The target is a RelE/StbE family addiction module toxin from Bacillota.

Target sequence: MQRKRLQNSGRIIDVKHYTVEITNEALADMEQLYDHIAYVLQAPENAMDQYNRIADAILTLDTMAERIRIMESGPERNKGMRRLLVDNYSVFFVIQGDKAIVTDVLYSASDIESRLKG

Starting nanobody, numbered sequentially along its chain: QVQLVESGGGMVQPGGSLRLSCAASGFTFSTGLMHWVRRAPGKGPEWVSTIRSDGGRSYYADSVKGRFTISRDNAKNTLYLQMNSLKPEDTALYYCAKERGGVITSRDDLFYWGQGTQVTVSS

Here is the predicted structure of the unmutated complex.
């Protein structure tokens, strides 16, 4: 099975575009990270800034999803899970057909294994 | 179908007060966060305030802290913003917002929005 290849051209002609989708579980994660920063860290303006930076990074998956490698080890490799790092947060997503589906947004130092679902 | 409808805006002199309302339907109002966001002429969106589903914690931008109070009545599916000691720089179109899942193509797609209600503070 082969992807379309560049033919010695100086232009990119085989960029696949993905429909970016966010699950309700990933939304709940983003609400929880907002509340943590706003309440525990007493920094509500920083909480909104972090929310927006994560949103901006998720939006780049429309062209970047396939370039982010499947996690090489850990419990989520068999599910095709990929990880996009945004500051101290990990955005987890999978590719299904023409979709990049964000399933979790977790603090990168957290117990990722216990938080991810199969 | 999710629907948010803001009301209560108007023209007021500096130092005055207004109470905004946001009537919500089409989702379980008692879960998640609700927000107020404003857009002044020629400026991008500015976050104003956020309230938790249980009403127990509320958060405010530094520019409005101490002057504005967010609240919610889950029995009436209504979000409120009490605005006191209004200043000319509070002049803006005020929106309520709720997080939205699904397909996104911009930051704004992360939220359901109402049409907004205009607040004008001038002498």
């Amino acid at each position: 099975m082969q992807r379309k290849r560049l033919q010695n051209s100086g232009r990119i002609i085989d960029v696949k575009h993905y429909t970016v989708e966010i699950t309700n579980e990933a939304l709940a994660d983003m609400e929880q990270l907002y509340d943590h920063i706003a309440y525990v860290l007493q920094a509500p303006e920083n909480a909104m800034d972090q929310y927006n930076r994560i949103a901006d990074a998720i939006l780049t998956l429309d062209t970047m999803a396939e370039r982010i490698r499947i996690m090489e080890s850990g419990p989520e490799r068999n599910k095709g899970m990929r990880r996009l790092l945004v500051d101290n947060y990990s955005v987890f997503f999978v590719i299904q057909g023409d979709k990049a589906i964000v399933t979790d947004v977790l603090y990168s130092a957290s117990d990722i294994e216990s938080r991810l679902k199969g | 179908q999710v629907q948010l409808v803001e009301s209560g805006g108007g023209m007021v002199q500096p130092g005055g007060s207004l109470r905004l309302s946001c009537a919500a339907s089409g989702f379980t109002f008692s879960t998640g966060l609700m927000h107020w966001v404003r857009r002044a002429p020629g400026k991008g969106p500015e976050w104003v305030s956020t309230i938790r589903s249980d009403g127990g914690r509320s958060y405010y931008a530094d520019s409005v802290k101490g002057r504005f109070t967010i609240s919610r009545d889950n029995a009436k599916n209504t979000l409120y913003l009490q605005m006191n000691s209004l200043k000319p720089e509070d002049t803006a179109l005020y929106y309520c917002a709720k997080e939205r899942g699904g397909v996104i193509t911009s930051r704004d797609d992360l939220f359901y929005w109402g049409q907004g209600t205009q607040v004008t503070v001038s002498s």

The structures and effects described here come from a computational model, so they are plausible predictions that no experiment has confirmed.

## Round 1: Two CDR3 swaps

What does G101P + T105R do for the nanobody? Predicted affinity increases, and this variant becomes the working design. G101 only grazes the target, whereas P101 rests against target N24 and L27. Position 105 stays at the fringe of target L59, while binder V103 gains contact with target E21, and binder L110 with target I22. Proline may both add surface and steady the loop, though the effects of the two swaps cannot be separated here.

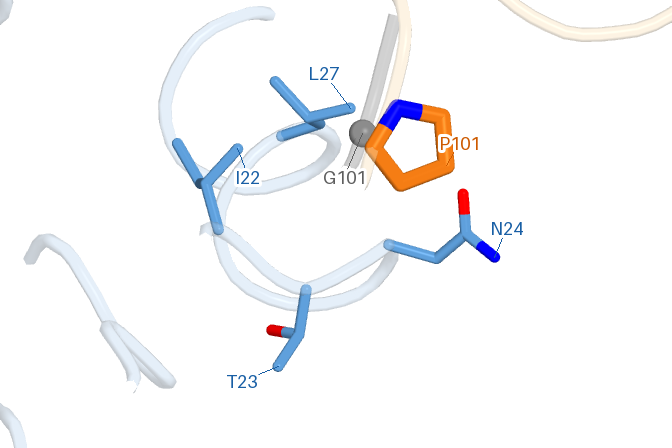
G101P is shown beside target I22, T23, N24 and L27, with the old side chain gray, the new one orange and the target's residues blue. Only one of the repeated predictions is pictured each time, with dashes for its possible hydrogen bonds; the text goes by what most predictions agree on, which may be fewer bonds.

## Round 2: Along CDR3

How does G102V + V103I + L110K fare? Predicted affinity decreases sharply, and the binder can no longer be placed with confidence. In the working design, G102 makes a backbone hydrogen bond with target I22, V103 lies against target T19 and E21, and L110 meets target I22 and A55. Valine might crowd the backbone pairing, or lysine might bring charge to a nonpolar patch, but without a reliable structure both ideas are guesses.

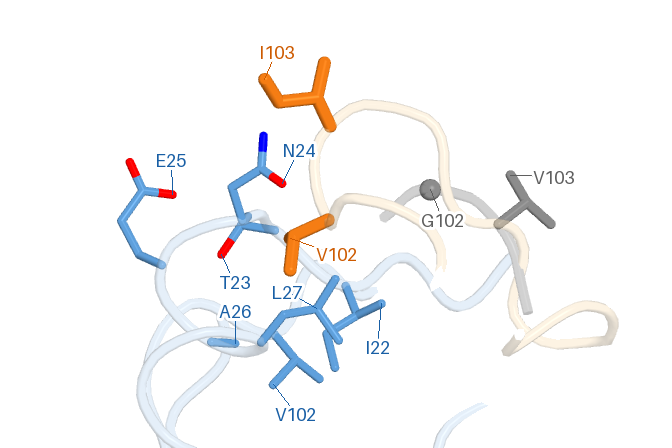
G102V + V103I is laid onto the earlier design's pose, near target I22, T23, N24 and L27.

## Round 3: CDR1 and CDR3

Does G32R + V103A help? No, predicted affinity decreases. R32 forms a salt bridge with target E31, which glycine hardly reached, but A103 gives up valine's packing against target T19 and E21. Binder L33 also loses target Y34, and binder R57 trades its salt bridge with target D35 for a hydrogen bond to target Y39. The new charge pair apparently cannot offset these losses.

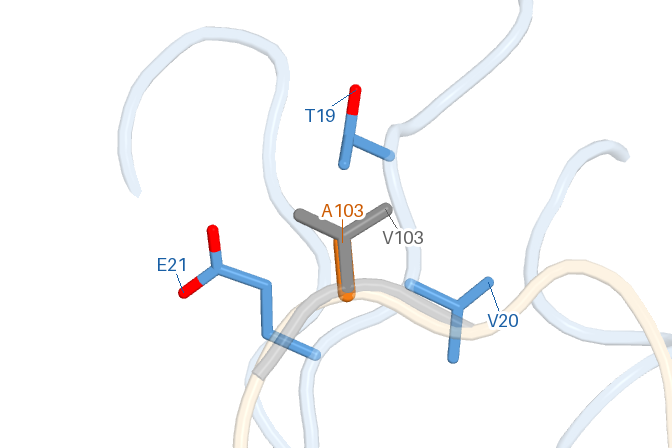
V103A is shown with target T19, V20 and E21.

## Round 4: Threonine at 101

What follows from P101T in CDR3? The result is a large decrease in predicted affinity. Threonine keeps proline's contacts with target N24 and L27 and adds target T23. Elsewhere the changes are mixed: binder S53 gains hydrogen bonding to target E31, for example, while binder L110 loses target I22. The contacts do not explain so large a drop, which suggests that proline's restraint on the backbone matters.

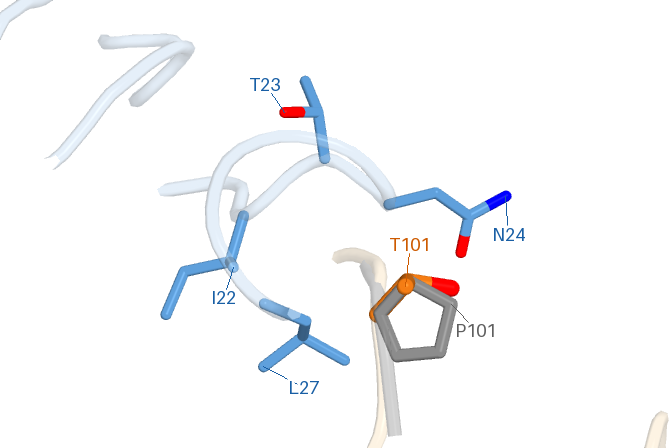
P101T appears beside target I22, T23, N24 and L27.

## Round 5: A ring and a charge

Where does R100F + V103R, both in CDR3, leave the design? Predicted affinity decreases steeply. R100 scarcely meets the target, whereas F100 nestles among target I22, L27, Y51, A55 and I58. R103 forms a salt bridge with target E21, but also approaches the positive charge of target K99.

The whole binder shifts, and its framework loses both the packing of W47 on target M48 and the backbone hydrogen bond between D62 and target E45. Attractive local contacts may come at the expense of the fit elsewhere.

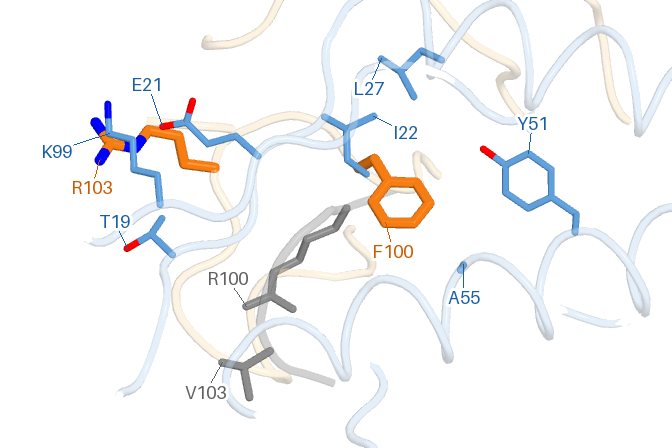
R100F + V103R is shown with the old binder laid onto the new pose, among target T19, E21, I22, L27, Y51, A55 and K99.

## Round 6: Asparagine at 52

What happens with R52N in CDR2? Predicted affinity increases, and the swap joins the working design. Binder R52 forms a salt bridge with target D35, which the shorter asparagine only brushes, and binder W47 also loses contact with target E45. These losses do not explain the gain. Since binder R57 also pairs with target D35, a second arginine there may be redundant, or may crowd like charges together.

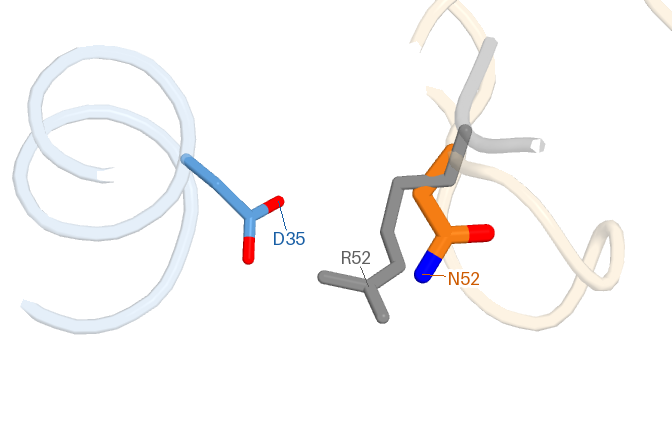
R52N is shown next to target D35.

## Round 7: Valine at 50

Does the similarly shaped side chain of T50V make a difference in CDR2? It does: predicted affinity decreases. Both residues sit against target Y34, so packing offers no explanation. Threonine's hydroxyl does hydrogen-bond to that tyrosine in the starting design, however, and valine may suffer from lacking that option.

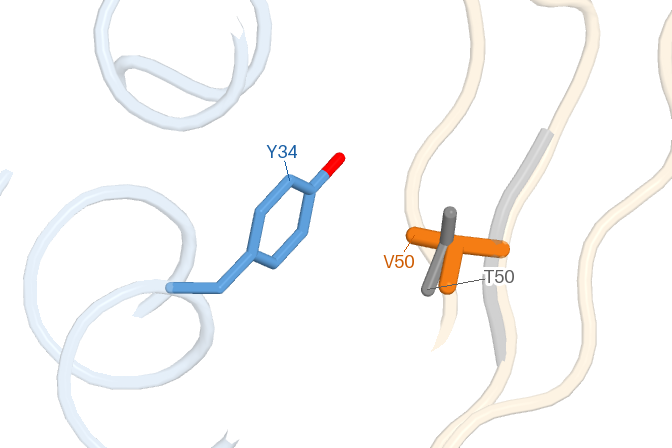
T50V is shown against target Y34.

## Round 8: Glutamine at 111

How does the interface respond to F111Q in CDR3? A decrease in predicted affinity follows. Phenylalanine presses against target Y51, and glutamine replaces that contact with a hydrogen bond. A polar group must shed water to make such a bond, so the exchange probably returns less than the aromatic packing provided.

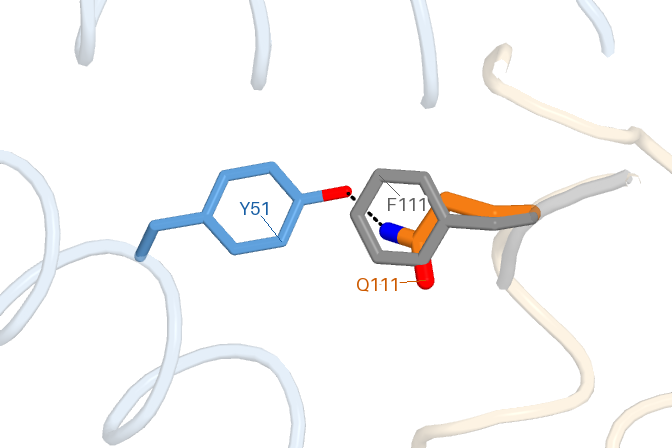
F111Q appears beside target Y51.

## Round 9: Valine at 106

What comes of S106V, also in CDR3? Predicted affinity decreases greatly, and no dependable binding arrangement emerges. Serine merely skims target L59, so its contacts do not account for the result. A small polar residue may be needed here for the loop to take its shape.

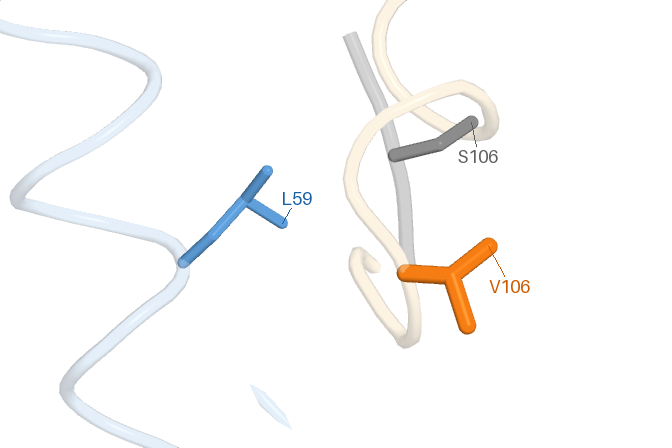
S106V is shown with target L59.

## Round 10: Proline at 103

Does V103P suit CDR3? Predicted affinity decreases with this swap. Valine covers target T19 and E21, while proline retains only E21. Position 103 also lies between binder G102 and I104, whose backbones pair with a target strand, and proline's constrained geometry may fit that pairing poorly.

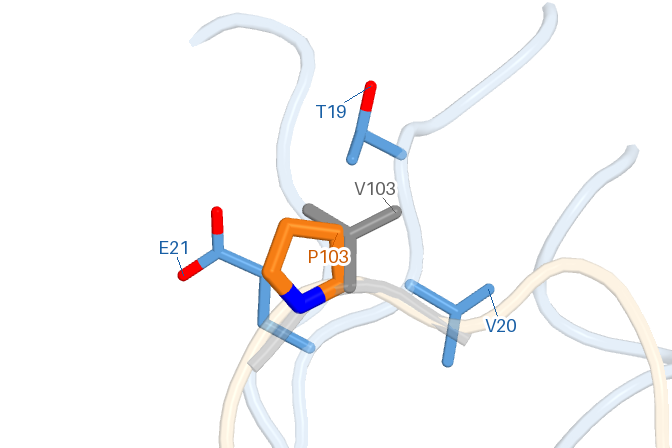
V103P is shown along target T19, V20 and E21.

## Round 11: Isoleucine at 103

And what about V103I by itself? Predicted affinity is essentially unchanged, so the working design keeps valine. Isoleucine holds on to target T19 but loses the packing against target E21. Both side chains branch close to the backbone and favor extended strands, which may make them interchangeable here. This also points to the other swaps, or the combination, as the trouble in round 2.

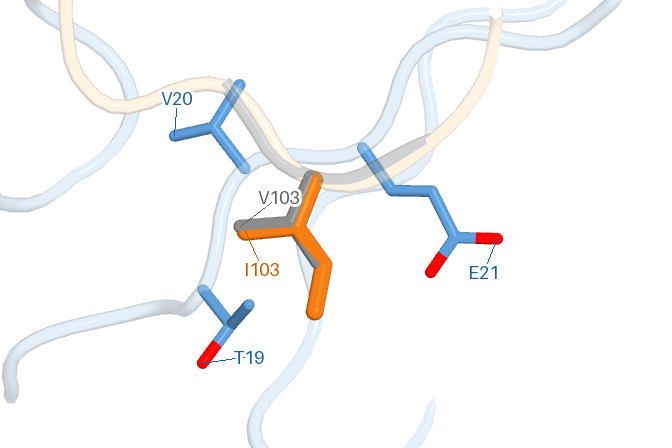
V103I is shown along target T19, V20 and E21.

## Round 12: All three CDRs

What is the effect of H35Y + S53T + E99L, one swap in each CDR? Predicted affinity increases, and all three are carried forward. Binder H35 has no stable contact, but Y35 reaches target Y34, M48 and Y51 and hydrogen-bonds to the last of these. Position 53 makes no lasting contact before or after.

Binder L99 keeps glutamate's contacts with target L27 and E31, replaces a hydrogen bond to target Y51 with packing, and removes a negative charge beside target E31. Binder T50 regains its hydrogen bond to target Y34, and binder L110 meets target M30. Fuller packing and less repulsion are both plausible causes, but no single swap can take the credit.

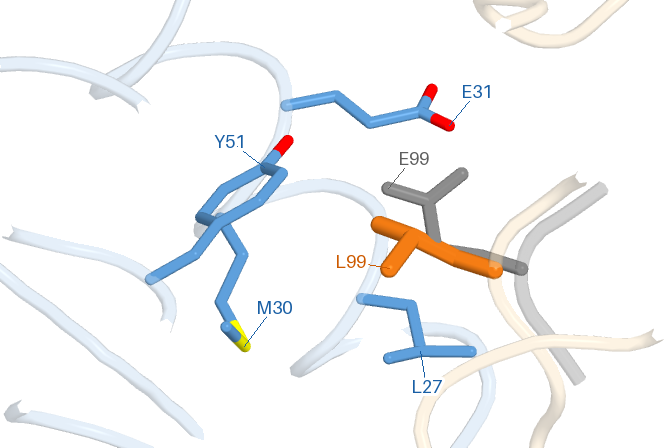
E99L is shown among target L27, M30, E31 and Y51.

## Round 13: Aliphatic side chains

How does T50L + Y59V + I104V play out across CDR2 and CDR3? Predicted affinity decreases by a wide margin. L50 cannot hydrogen-bond to target Y34. V59 still touches target A38 and P44, but loses tyrosine's contacts with target Y34 and Y39 and its hydrogen bond to target D35. V104 keeps the backbone bond to target V20 without packing against it. Binder L33 and Y35 also lose target Y34, so a looser fit around that ring may be much of the cost.

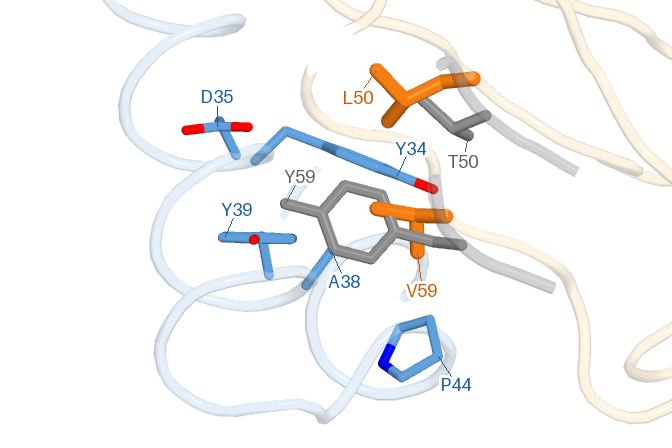
T50L + Y59V is shown with target Y34, D35, A38, Y39 and P44.

## Round 14: Tyrosine at 57

Does R57Y in CDR2 move the prediction? Predicted affinity holds about level, and R57 stays. Tyrosine keeps the packing against target Y39 and adds a hydrogen bond to it. In exchange, target D35 loses both its salt bridge and its hydrogen bond with binder Y59. The gain and the losses seem to cancel.

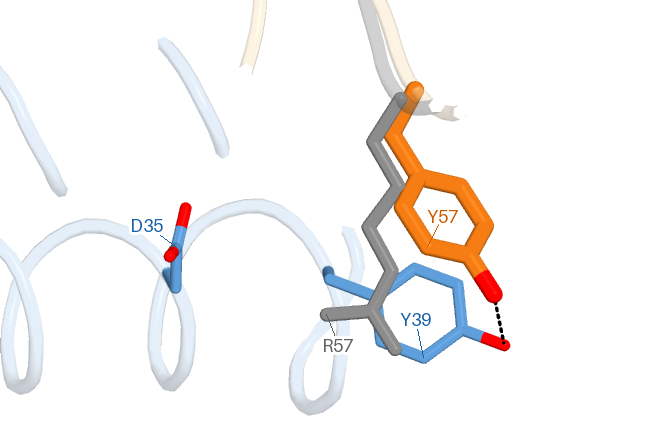
R57Y appears with target D35 and Y39.

## Round 15: Positions 101 and 110

What does P101G + L110I do in CDR3? Predicted affinity decreases. Glycine gives up proline's packing against target N24 and L27, while binder position 110 moves its contact from target M30 to A55. The result agrees with round 4 in favoring proline, although L110I may share the responsibility.

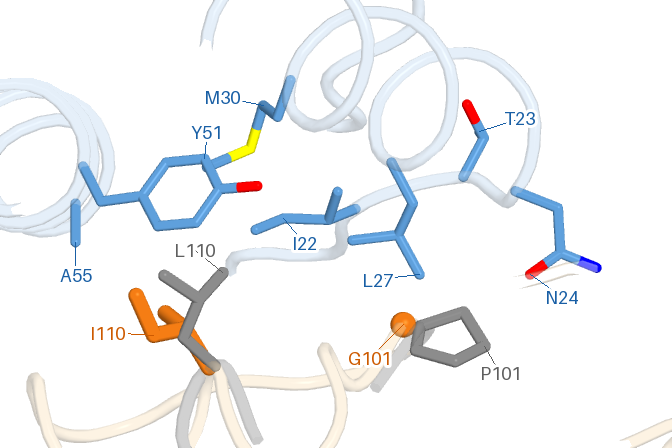
P101G + L110I is shown near target N24, L27, M30 and A55.

## What the target wants from a binder

The best design is the one from round 12, carrying H35Y + R52N + S53T + E99L + G101P + T105R. Its predicted affinity is far above that of the starting nanobody, and its interface is modelled with confidence.

Final sequence: QVQLVESGGGMVQPGGSLRLSCAASGFTFSTGLMYWVRRAPGKGPEWVSTINTDGGRSYYADSVKGRFTISRDNAKNTLYLQMNSLKPEDTALYYCAKLRPGVIRSRDDLFYWGQGTQVTVSS

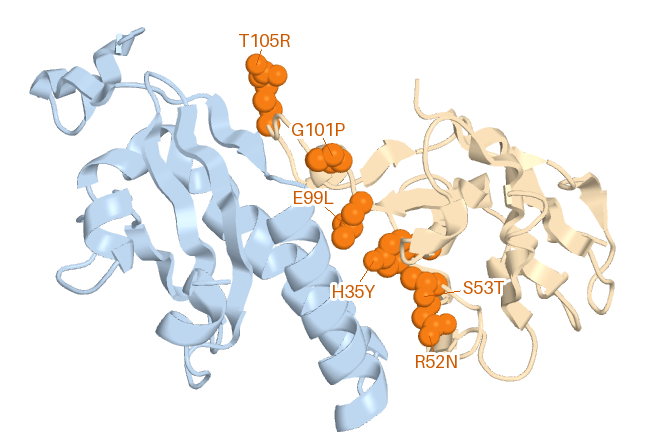
The whole final complex is shown with the target pale blue, the binder pale orange and the side chains that differ from the start as orange spheres.

Along the target's strand, the predictions favor a CDR3 that pairs backbone to backbone, through G102 with target I22 and I104 with target V20. They prefer valine or isoleucine between these at 103, and proline at 101 against target N24 and L27.

On the target's helices, they favor close packing supported by hydrogen bonds. Binder Y35, L99 and F111 bring aromatic and nonpolar surface to target Y51, while binder L33, the hydroxyl-bearing T50 and the large ring of Y59 gather around target Y34. Framework W47 covers target P44, E45 and M48. Binder R107 and R57 form salt bridges with target D56 and D35 respectively, though tyrosine serves about as well at 57, and neutral asparagine is preferred to arginine at binder position 52.

The predictions argue against replacing binder P101, placing proline at 103, putting valine at 50 or 106, or trading the ring of F111 for a polar amide. They also discourage combinations that gain a salt bridge or extra packing while disturbing contacts elsewhere in the interface.